The target is a CHC2 zinc finger domain-containing protein from Pseudomonadota.

Target sequence: MARIPDAELQHLKSAVSLVAVIEQQGRQLFKRGKDMTVLCPFHEEKTPSMVITPAKNLYHCFGCNAGGSVLDWVMKTEGLSLRHAVERLRGELGGSPAV

Starting minibinder sequence: NKRRKLLKLAKKLELTLKNFPDMYDPKEAREIRMVIKLLRSGSKKALREIRRRAKNPDLSFYMKEGYKYVINFINAIQ

Co-folded model of the target and the binder:
């Protein structure tokens, strides 16, 4: 049975930086003190209104009320199933290529 | 009308607290619940209090953005 343990899900949500994933996706982050903003990918807007809270490793958009963890982020922005999103985030923890 | 729209915003904030429990520490949740109470009152004094609380320099950027959203909503329904 290939069920993903809850402990691993919680570990990935805390260990994989949402900011790093967003940067890897090529999205522009704007610094706002300890927090950041990014253009929300879930509704049309011209002003970055999605708030990233690095200390909590969470996102929330006041415009469309989208929010969640890095797991939710990759599932929604990359169109991944839970299993594929976990594999995606495991890859983030594996670090850079050896070259 | 104005009162109905303010109650609708209060309900939206209430659902946000319920739907994203990990987003808010206890201090933030308490602040948002106060805003909900003030919106449900809808009096001139209550709306003035929301504007006063938005100016607190100790608010995080996230909470300041939340207040900006609420205040923009209030301004738009005058």
């Amino acid at each position: 049975m290939a069920r993903i343990p809850d402990a691993e899900l919680q570990h990935l949500k805390s260990a994989v930086s949402l900011v790093a994933v967003i940067e890897q996706q090529g999205r522009q982050l704007f610094k706002r003190g300890k927090d950041m903003t990014v253009l929300c990918p879930f509704h049309e807007e011209k002003t970055p209104s999605m708030v990233i809270t690095p200390a909590k490793n969470l996102y929330h958009c006041f415009g469309c009320n989208a929010g969640g963890s890095v797991l939710d982020w990759v599932m929604k922005t990359e169109g991944l199933s839970l299993r594929h999103a976990v594999e995606r985030l495991r890859g983030e923890l594996g670090g850079s290529p050896a070259v | 009308n104005k009162r109905r729209k303010l109650l609708k915003l209060a309900k939206k904030l209430e659902l946000t607290l319920k739907n994203f429990p990990d987003m808010y520490d206890p201090k933030e949740a308490r602040e948002i619940r106060m805003v909900i109470k003030l919106l449900r009152s809808g009096s001139k004094k209550a709306l003035r209090e929301i504007r006063r609380r938005a100016k607190n320099p100790d608010l995080s950027f996230y909470m300041k953005e939340g207040y900006k959203y609420v205040i923009n909503f209030i301004n738009a329904i005058q």

All structures and effects described here are model predictions, and none has been tested by experiment.

The first variant, D22E+F61M, is predicted to perform like the starting design, which remains the baseline for comparison. In the binder's loop, either acid at position 22 only grazes target L58. On helix 4, F61 lies against target R32, D35, T37 and V51, whereas methionine keeps only R32 and D35. Binder L13 meanwhile meets target F62 as binder E65 leaves it. The even result suggests that the aromatic ring at 61 is dispensable.

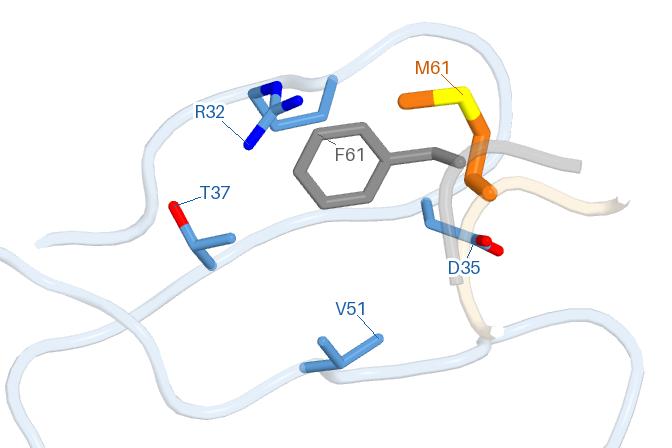
F61M beside target R32, D35, T37 and V51, with the old side chain in gray, the new one in orange and target residues in blue. These views use one predicted model apiece and draw its polar contacts as dashes; the text follows the consensus of the predictions, so the two can differ.

Carrying F20V+F61Y+E65D+Y69M, the binder is probably much weaker than the baseline. In the baseline, loop residue F20 rests against target H60 and G67, while F61, E65 and Y69 line helix 4, the last two touching target F62. The variant has no reliable placement on the target. Shortening 20 and 65 and removing the ring at 69 may strip away too much surface, but no single substitution can be blamed.

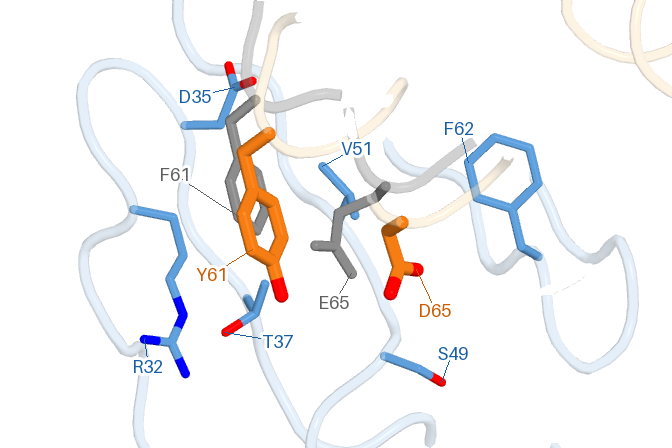
F61Y and E65D, shown with target R32, D35, T37, S49, V51 and F62.

Under Y62F, predicted affinity falls sharply. Binder Y62, on helix 4, nestles against target V51, T53, H60 and F62, and makes a backbone hydrogen bond with target D35 and a hydrogen bond to H60. Phenylalanine retains the ring and lacks only the hydroxyl, yet the complex can no longer be modelled with confidence. The hydroxyl's bond to H60 therefore seems central, perhaps because it fixes the ring's orientation.

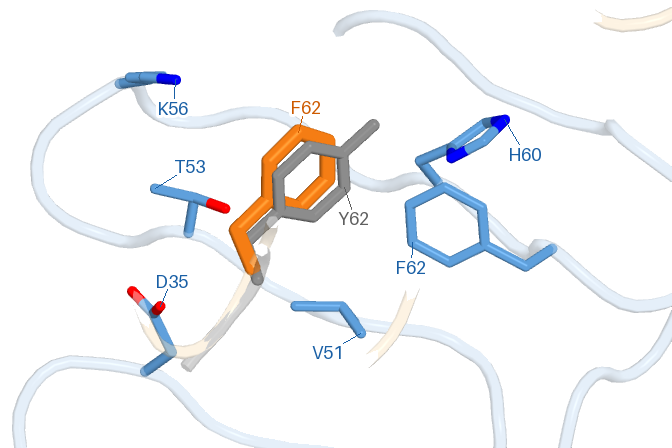
Y62F among target D35, V51, T53, K56, H60 and F62.

As far as predicted binding goes, E28Y is detrimental. From helix 2 of the binder, E28 forms a salt bridge with target K56. Tyrosine is uncharged and finds no lasting partner on the target. The missing charge pair is a plausible cause, although the bulk of the ring could also matter.

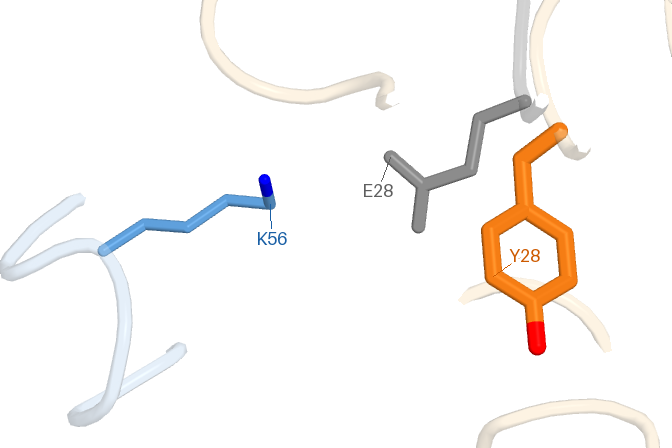
E28Y near target K56.

K12L+E65V is a probable improvement and becomes the baseline. On helix 1, K12 only brushes target F62, whereas L12 leans against target N65 and makes a backbone hydrogen bond with it. On helix 4, V65 retains the glutamate's contacts with target V51 and F62 and adds S49. A small hydrophobic side chain plausibly suits this largely nonpolar patch better than a carboxylate, though the credit belongs to the pair. Binder F61 also reaches target M36, and the gain comes despite the loss of binder E28's salt bridge to target K56.

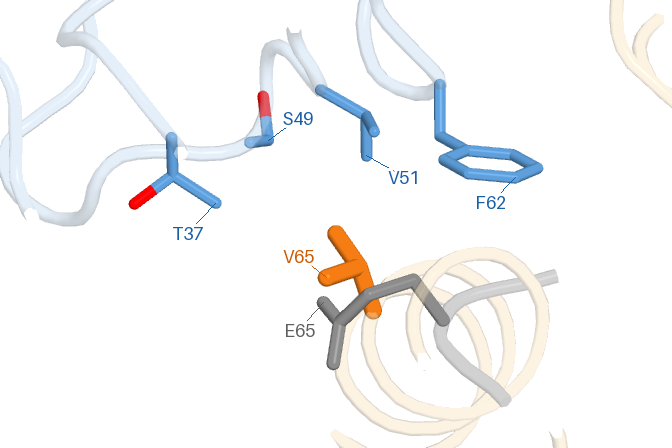
E65V beside target T37, S49, V51 and F62.

With F61D, predicted binding improves, and the substitution is carried forward. The phenylalanine spreads over target R32, D35, M36, T37 and V51. Aspartate instead sits against G33 and D35 and hydrogen-bonds to the backbone of K34 and D35, while binder V65 picks up target T37. Backbone amides in a turn are good partners for a short carboxylate, and these bonds apparently outweigh both the lost ring and the nearby like charge of target D35.

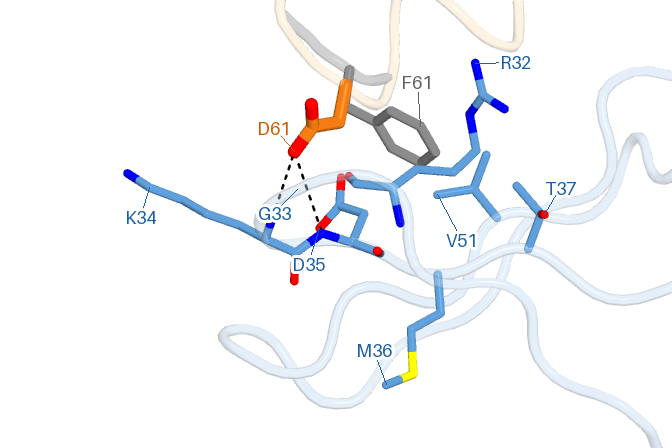
F61D with target R32, G33, K34, D35, M36, T37 and V51.

The variant F20D+D22T+M23A+Y62R is predicted to underperform the baseline by a wide margin, and its position on the target is uncertain. In the baseline loop, F20 covers target H60, N65 and G67, M23 lies along L58, Y59 and H60, and D22 and M23 make backbone hydrogen bonds with target K56. Aspartate at 20 and alanine at 23 offer far less nonpolar surface. Arginine also replaces the tyrosine at 62, which could be enough by itself, given Y62F.

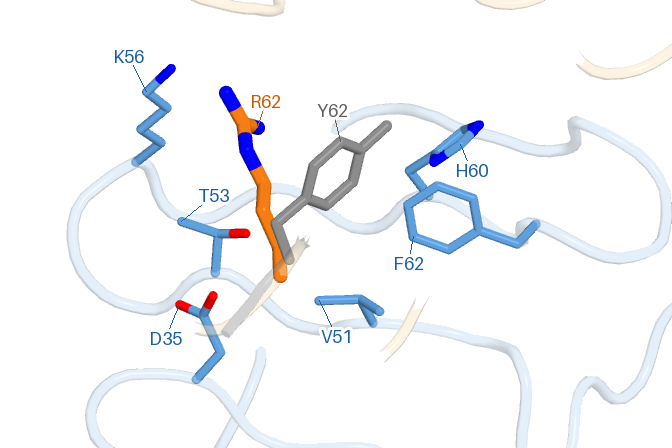
Y62R among target D35, V51, T53, K56, H60 and F62.

Carrying L12P+Y69N, the binder probably holds the target far more weakly, and no dependable complex emerges. Proline can distort helix 1 just where L12 meets target N65. On helix 4, asparagine lacks the broad ring with which Y69 covers target S49, F62 and G63. Either change could account for the result.

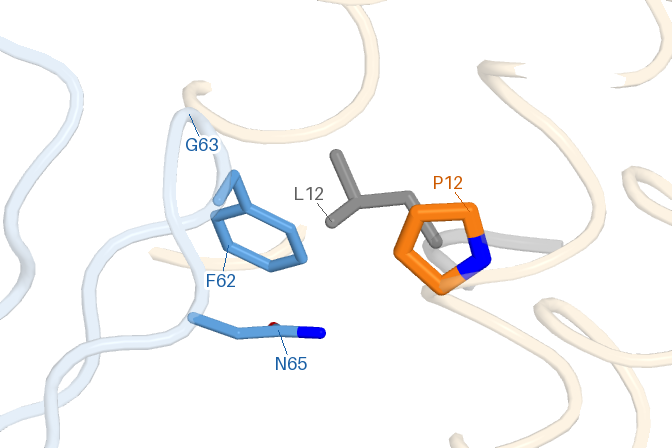
L12P, overlaid on the earlier design's pose, near target F62, G63 and N65.

Under L12K+F20Q+D22Q+Y24E, predicted affinity goes up, and this variant becomes the baseline. The restored K12 hydrogen-bonds to the backbone of target G63, replacing leucine's contact with N65. Q20 stays against target H60 and gives up phenylalanine's contact with G67, but hydrogen-bonds to the N65 backbone. Q22 trades a backbone bond with target K56 for contact with L58. Y24 only skims K56, and E24 has no stable target contact.

The neighbours adjust as well. Binder M23 leaves target L58, Y59 and H60, P21 settles against L58, D25 forms a salt bridge with K56, and Y62 regains its backbone bond with target D35. Polar groups that satisfy the target's exposed backbone appear to suit this edge, although the individual contributions cannot be separated.

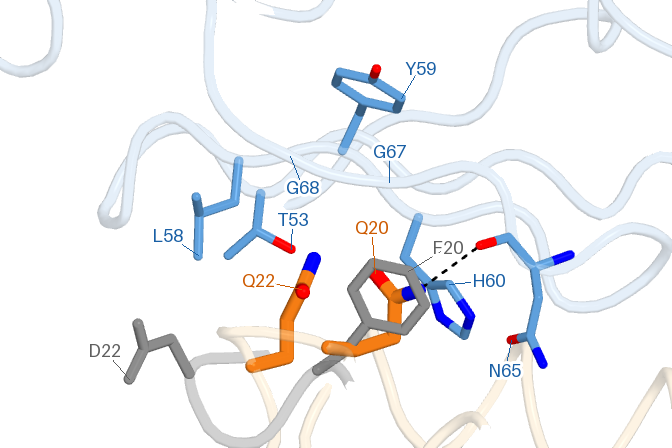
F20Q and D22Q with target T53, L58, Y59, H60, N65, G67 and G68.

For predicted binding, L15V+E28D+Y62Q+G66F is strongly detrimental, leaving no trustworthy pose. Binder L15 and E28 are peripheral, just reaching target N65 and K56 respectively. The larger changes are on helix 4. Glutamine can form hydrogen bonds but cannot reproduce the ring of Y62 against target V51, H60 and F62, and phenylalanine adds bulk where G66 passes close to target F62. These two are the likelier causes.

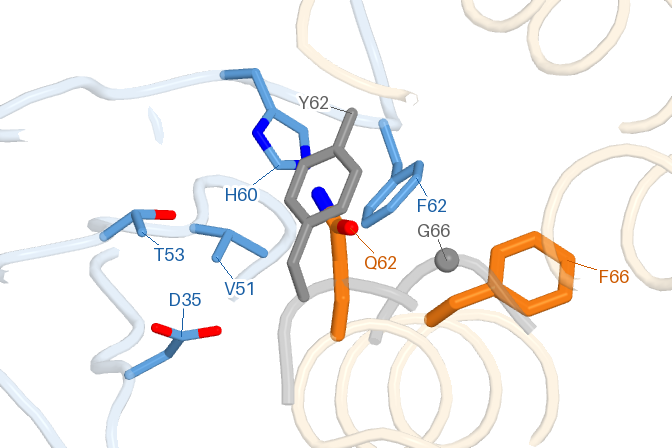
Y62Q and G66F with target D35, V51, T53, H60 and F62.

G66S+K68H is probably a severe impairment. Both positions are on helix 4, where G66 lightly touches target F62 and K68 sits near the like charge of target R32. Histidine might be expected to ease that repulsion, yet the binder cannot be placed with confidence. One reading is that even serine is too large for the space beside target F62, but the pair does not isolate this effect.

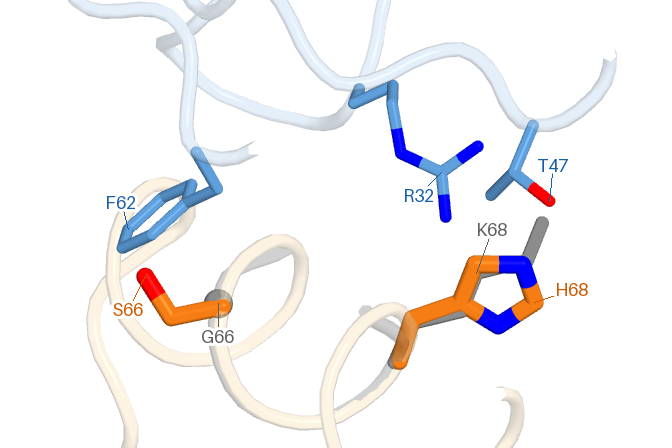
K68H and G66S, overlaid on the earlier design's pose, with target R32, T47 and F62.

With K12D+Q20E+E28G+K68Y, predicted binding weakens greatly. D12 loses lysine's hydrogen bond to the backbone of target G63 and only grazes N65. E20 still lies against target H60 but loses the bond to the N65 backbone. Neither carboxylate can donate a hydrogen bond, which may explain both losses. G28 gives up a marginal contact with target K56, and binder D25's salt bridge to that lysine disappears. Y68 removes the like charge near target R32 and binder V65 now reaches that arginine, evidently without compensating.

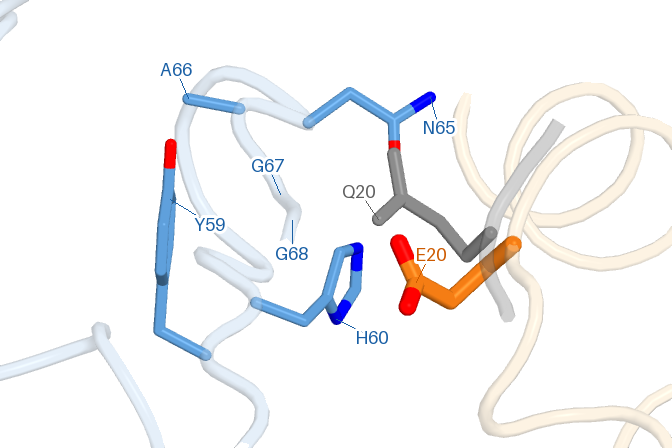
Q20E beside target Y59, H60, N65, A66, G67 and G68.

The P21V variant is predicted to underperform the baseline. Both side chains rest against target L58 from the binder's loop, so the direct contact changes little. However, binder D25 loses its salt bridge with target K56, and Q22 makes a backbone hydrogen bond there instead. Proline's rigidity may hold the loop in the shape that presents D25 to the lysine.

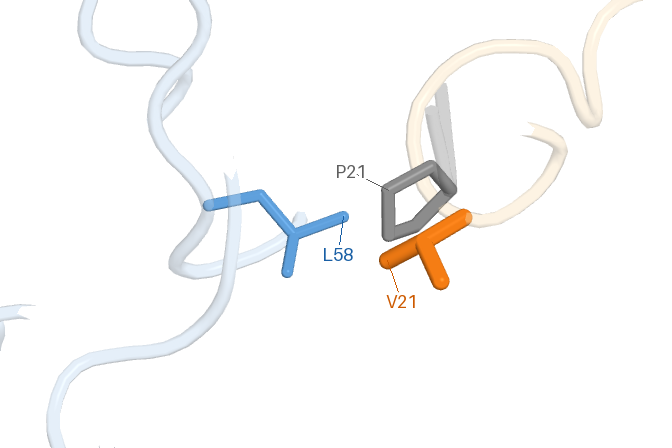
P21V next to target L58.

Carrying Y69F, the binder is probably weaker than the baseline. On helix 4, phenylalanine covers the same target residues as tyrosine, namely S49, F62 and G63, so the contacts do not explain the decline. The hydroxyl seems to contribute something, though less than it does at binder position 62.

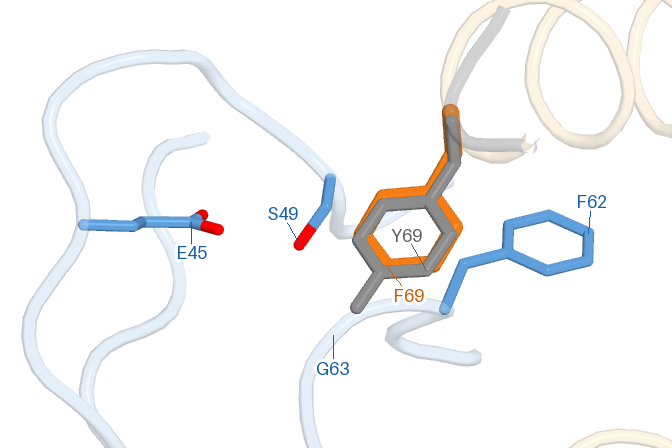
Y69F with target E45, S49, F62 and G63.

Under K12T+L13D+E28V+D61K, predicted affinity drops steeply, and the binding mode is unresolved. Threonine is probably too short to replace K12's bond to the backbone of target G63. Aspartate puts a charge into helix 1 where L13 skirts target F62, and valine removes the acid at 28, on the fringe of target K56. At 61, lysine cannot accept the hydrogen bond that aspartate makes with the backbone of target K34, and it brings positive charge toward R32. Any of these may contribute.

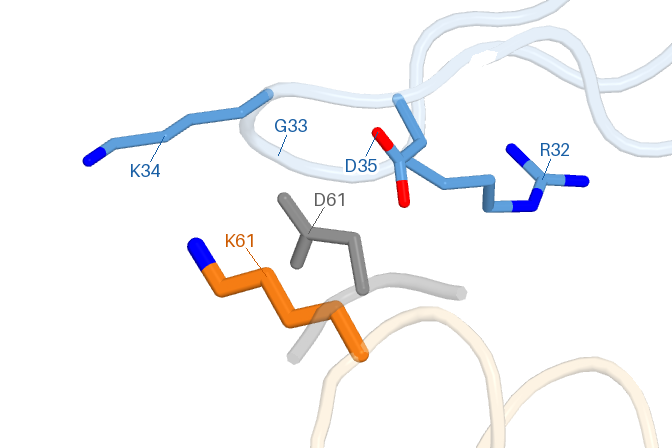
D61K near target R32, G33, K34 and D35.

For predicted binding, G66L+Y69L is highly detrimental, and no convincing pose is found. Both helix 4 positions face target F62. Leucine at 66 may crowd that ring, while leucine at 69 lacks tyrosine's flat face for covering S49, F62 and G63. Added hydrophobicity seems no substitute for a matching shape.

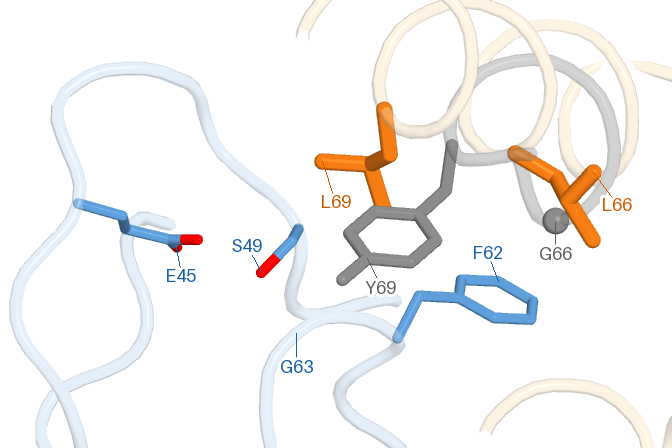
Y69L and G66L with target E45, S49, F62 and G63.

L15N+Q20F+Q22E+S41K probably impairs binding substantially. Binder position 15 still only brushes target N65, and position 41, on helix 2, has no steady contact in either form. F20 spreads over target H60, A66 and G67 but forfeits glutamine's bond to the N65 backbone, and E22 merely grazes K56 and L58, where Q22 sits firmly against L58. Binder T16 gains a hydrogen bond to H60 and M23 returns to K56 and L58, while P21 leaves L58 and D25 loses its salt bridge. This rearranged loop appears to be a poor exchange, though the substitutions away from it may also matter.

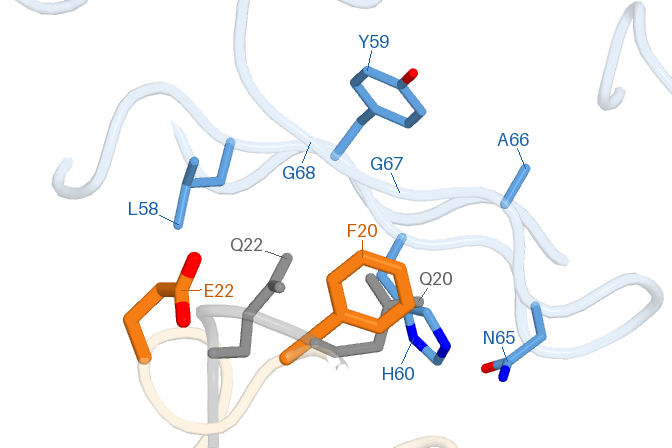
Q20F and Q22E with target L58, Y59, H60, N65, A66, G67 and G68.

With K12V+Y62S, predicted binding weakens drastically, and the binder has no well-defined position. Valine cannot donate K12's hydrogen bond to the backbone of target G63. Serine retains a hydroxyl at 62, but without the ring it is unlikely to reach target H60 or fill the space beside V51 and F62. Since an earlier baseline tolerates leucine at 12, Y62S is the stronger suspect.

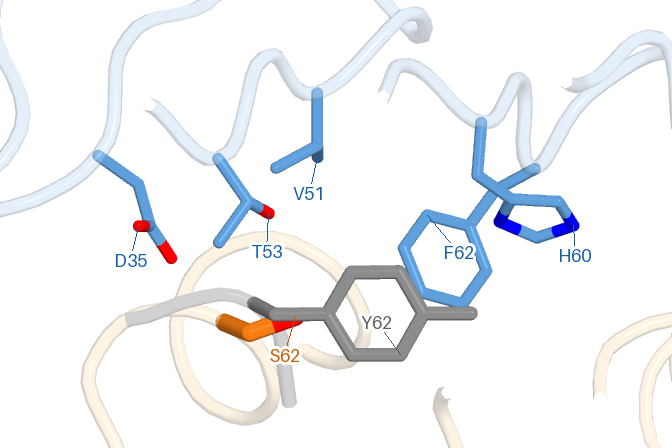
Y62S among target D35, V51, T53, H60 and F62.

The best design overall is the baseline reached with L12K+F20Q+D22Q+Y24E. It differs from the start by F20Q+D22Q+Y24E+F61D+E65V, has a confidently modelled interface and is predicted to bind far better.

Final sequence: NKRRKLLKLAKKLELTLKNQPQMEDPKEAREIRMVIKLLRSGSKKALREIRRRAKNPDLSDYMKVGYKYVINFINAIQ

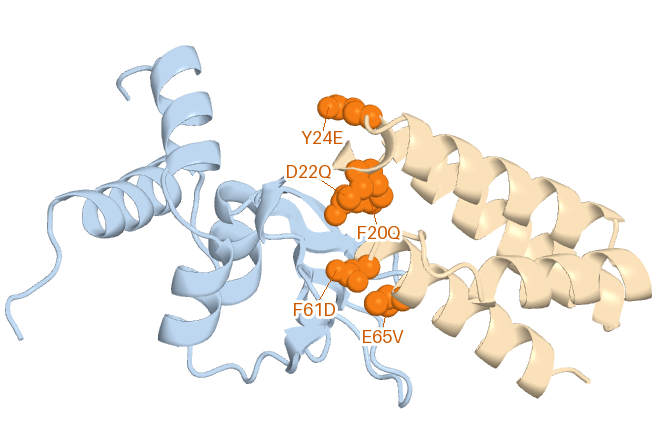
The final complex, with the target in pale blue, the binder in pale orange and side chains that differ from the start as orange spheres.

The predictions favor a binder that sets helix 4 against the target surface formed by V51, H60 and F62. Binder position 62 needs tyrosine, with its ring against that surface and its hydroxyl available to H60. Tyrosine is also preferred at 69, over target S49, F62 and G63. Between them, the best design has a small hydrophobic valine at 65 and glycine at 66, although neither position is tested alone. At 61, aspartate bonded to the backbone of target K34 is favored over phenylalanine.

Around this core, the predictions favor hydrogen-bond donors, with binder K12 reaching the backbone of target G63, and T16 and Q20 reaching target N65. In the loop, P21 and Q22 lie against target L58, and D25 pairs with target K56. The clearest changes to avoid are removing the hydroxyl from either interface tyrosine and replacing P21 with valine. Evidence from combined substitutions also argues against any side chain at 66, acids at 12 and 20, and a positive charge at 61.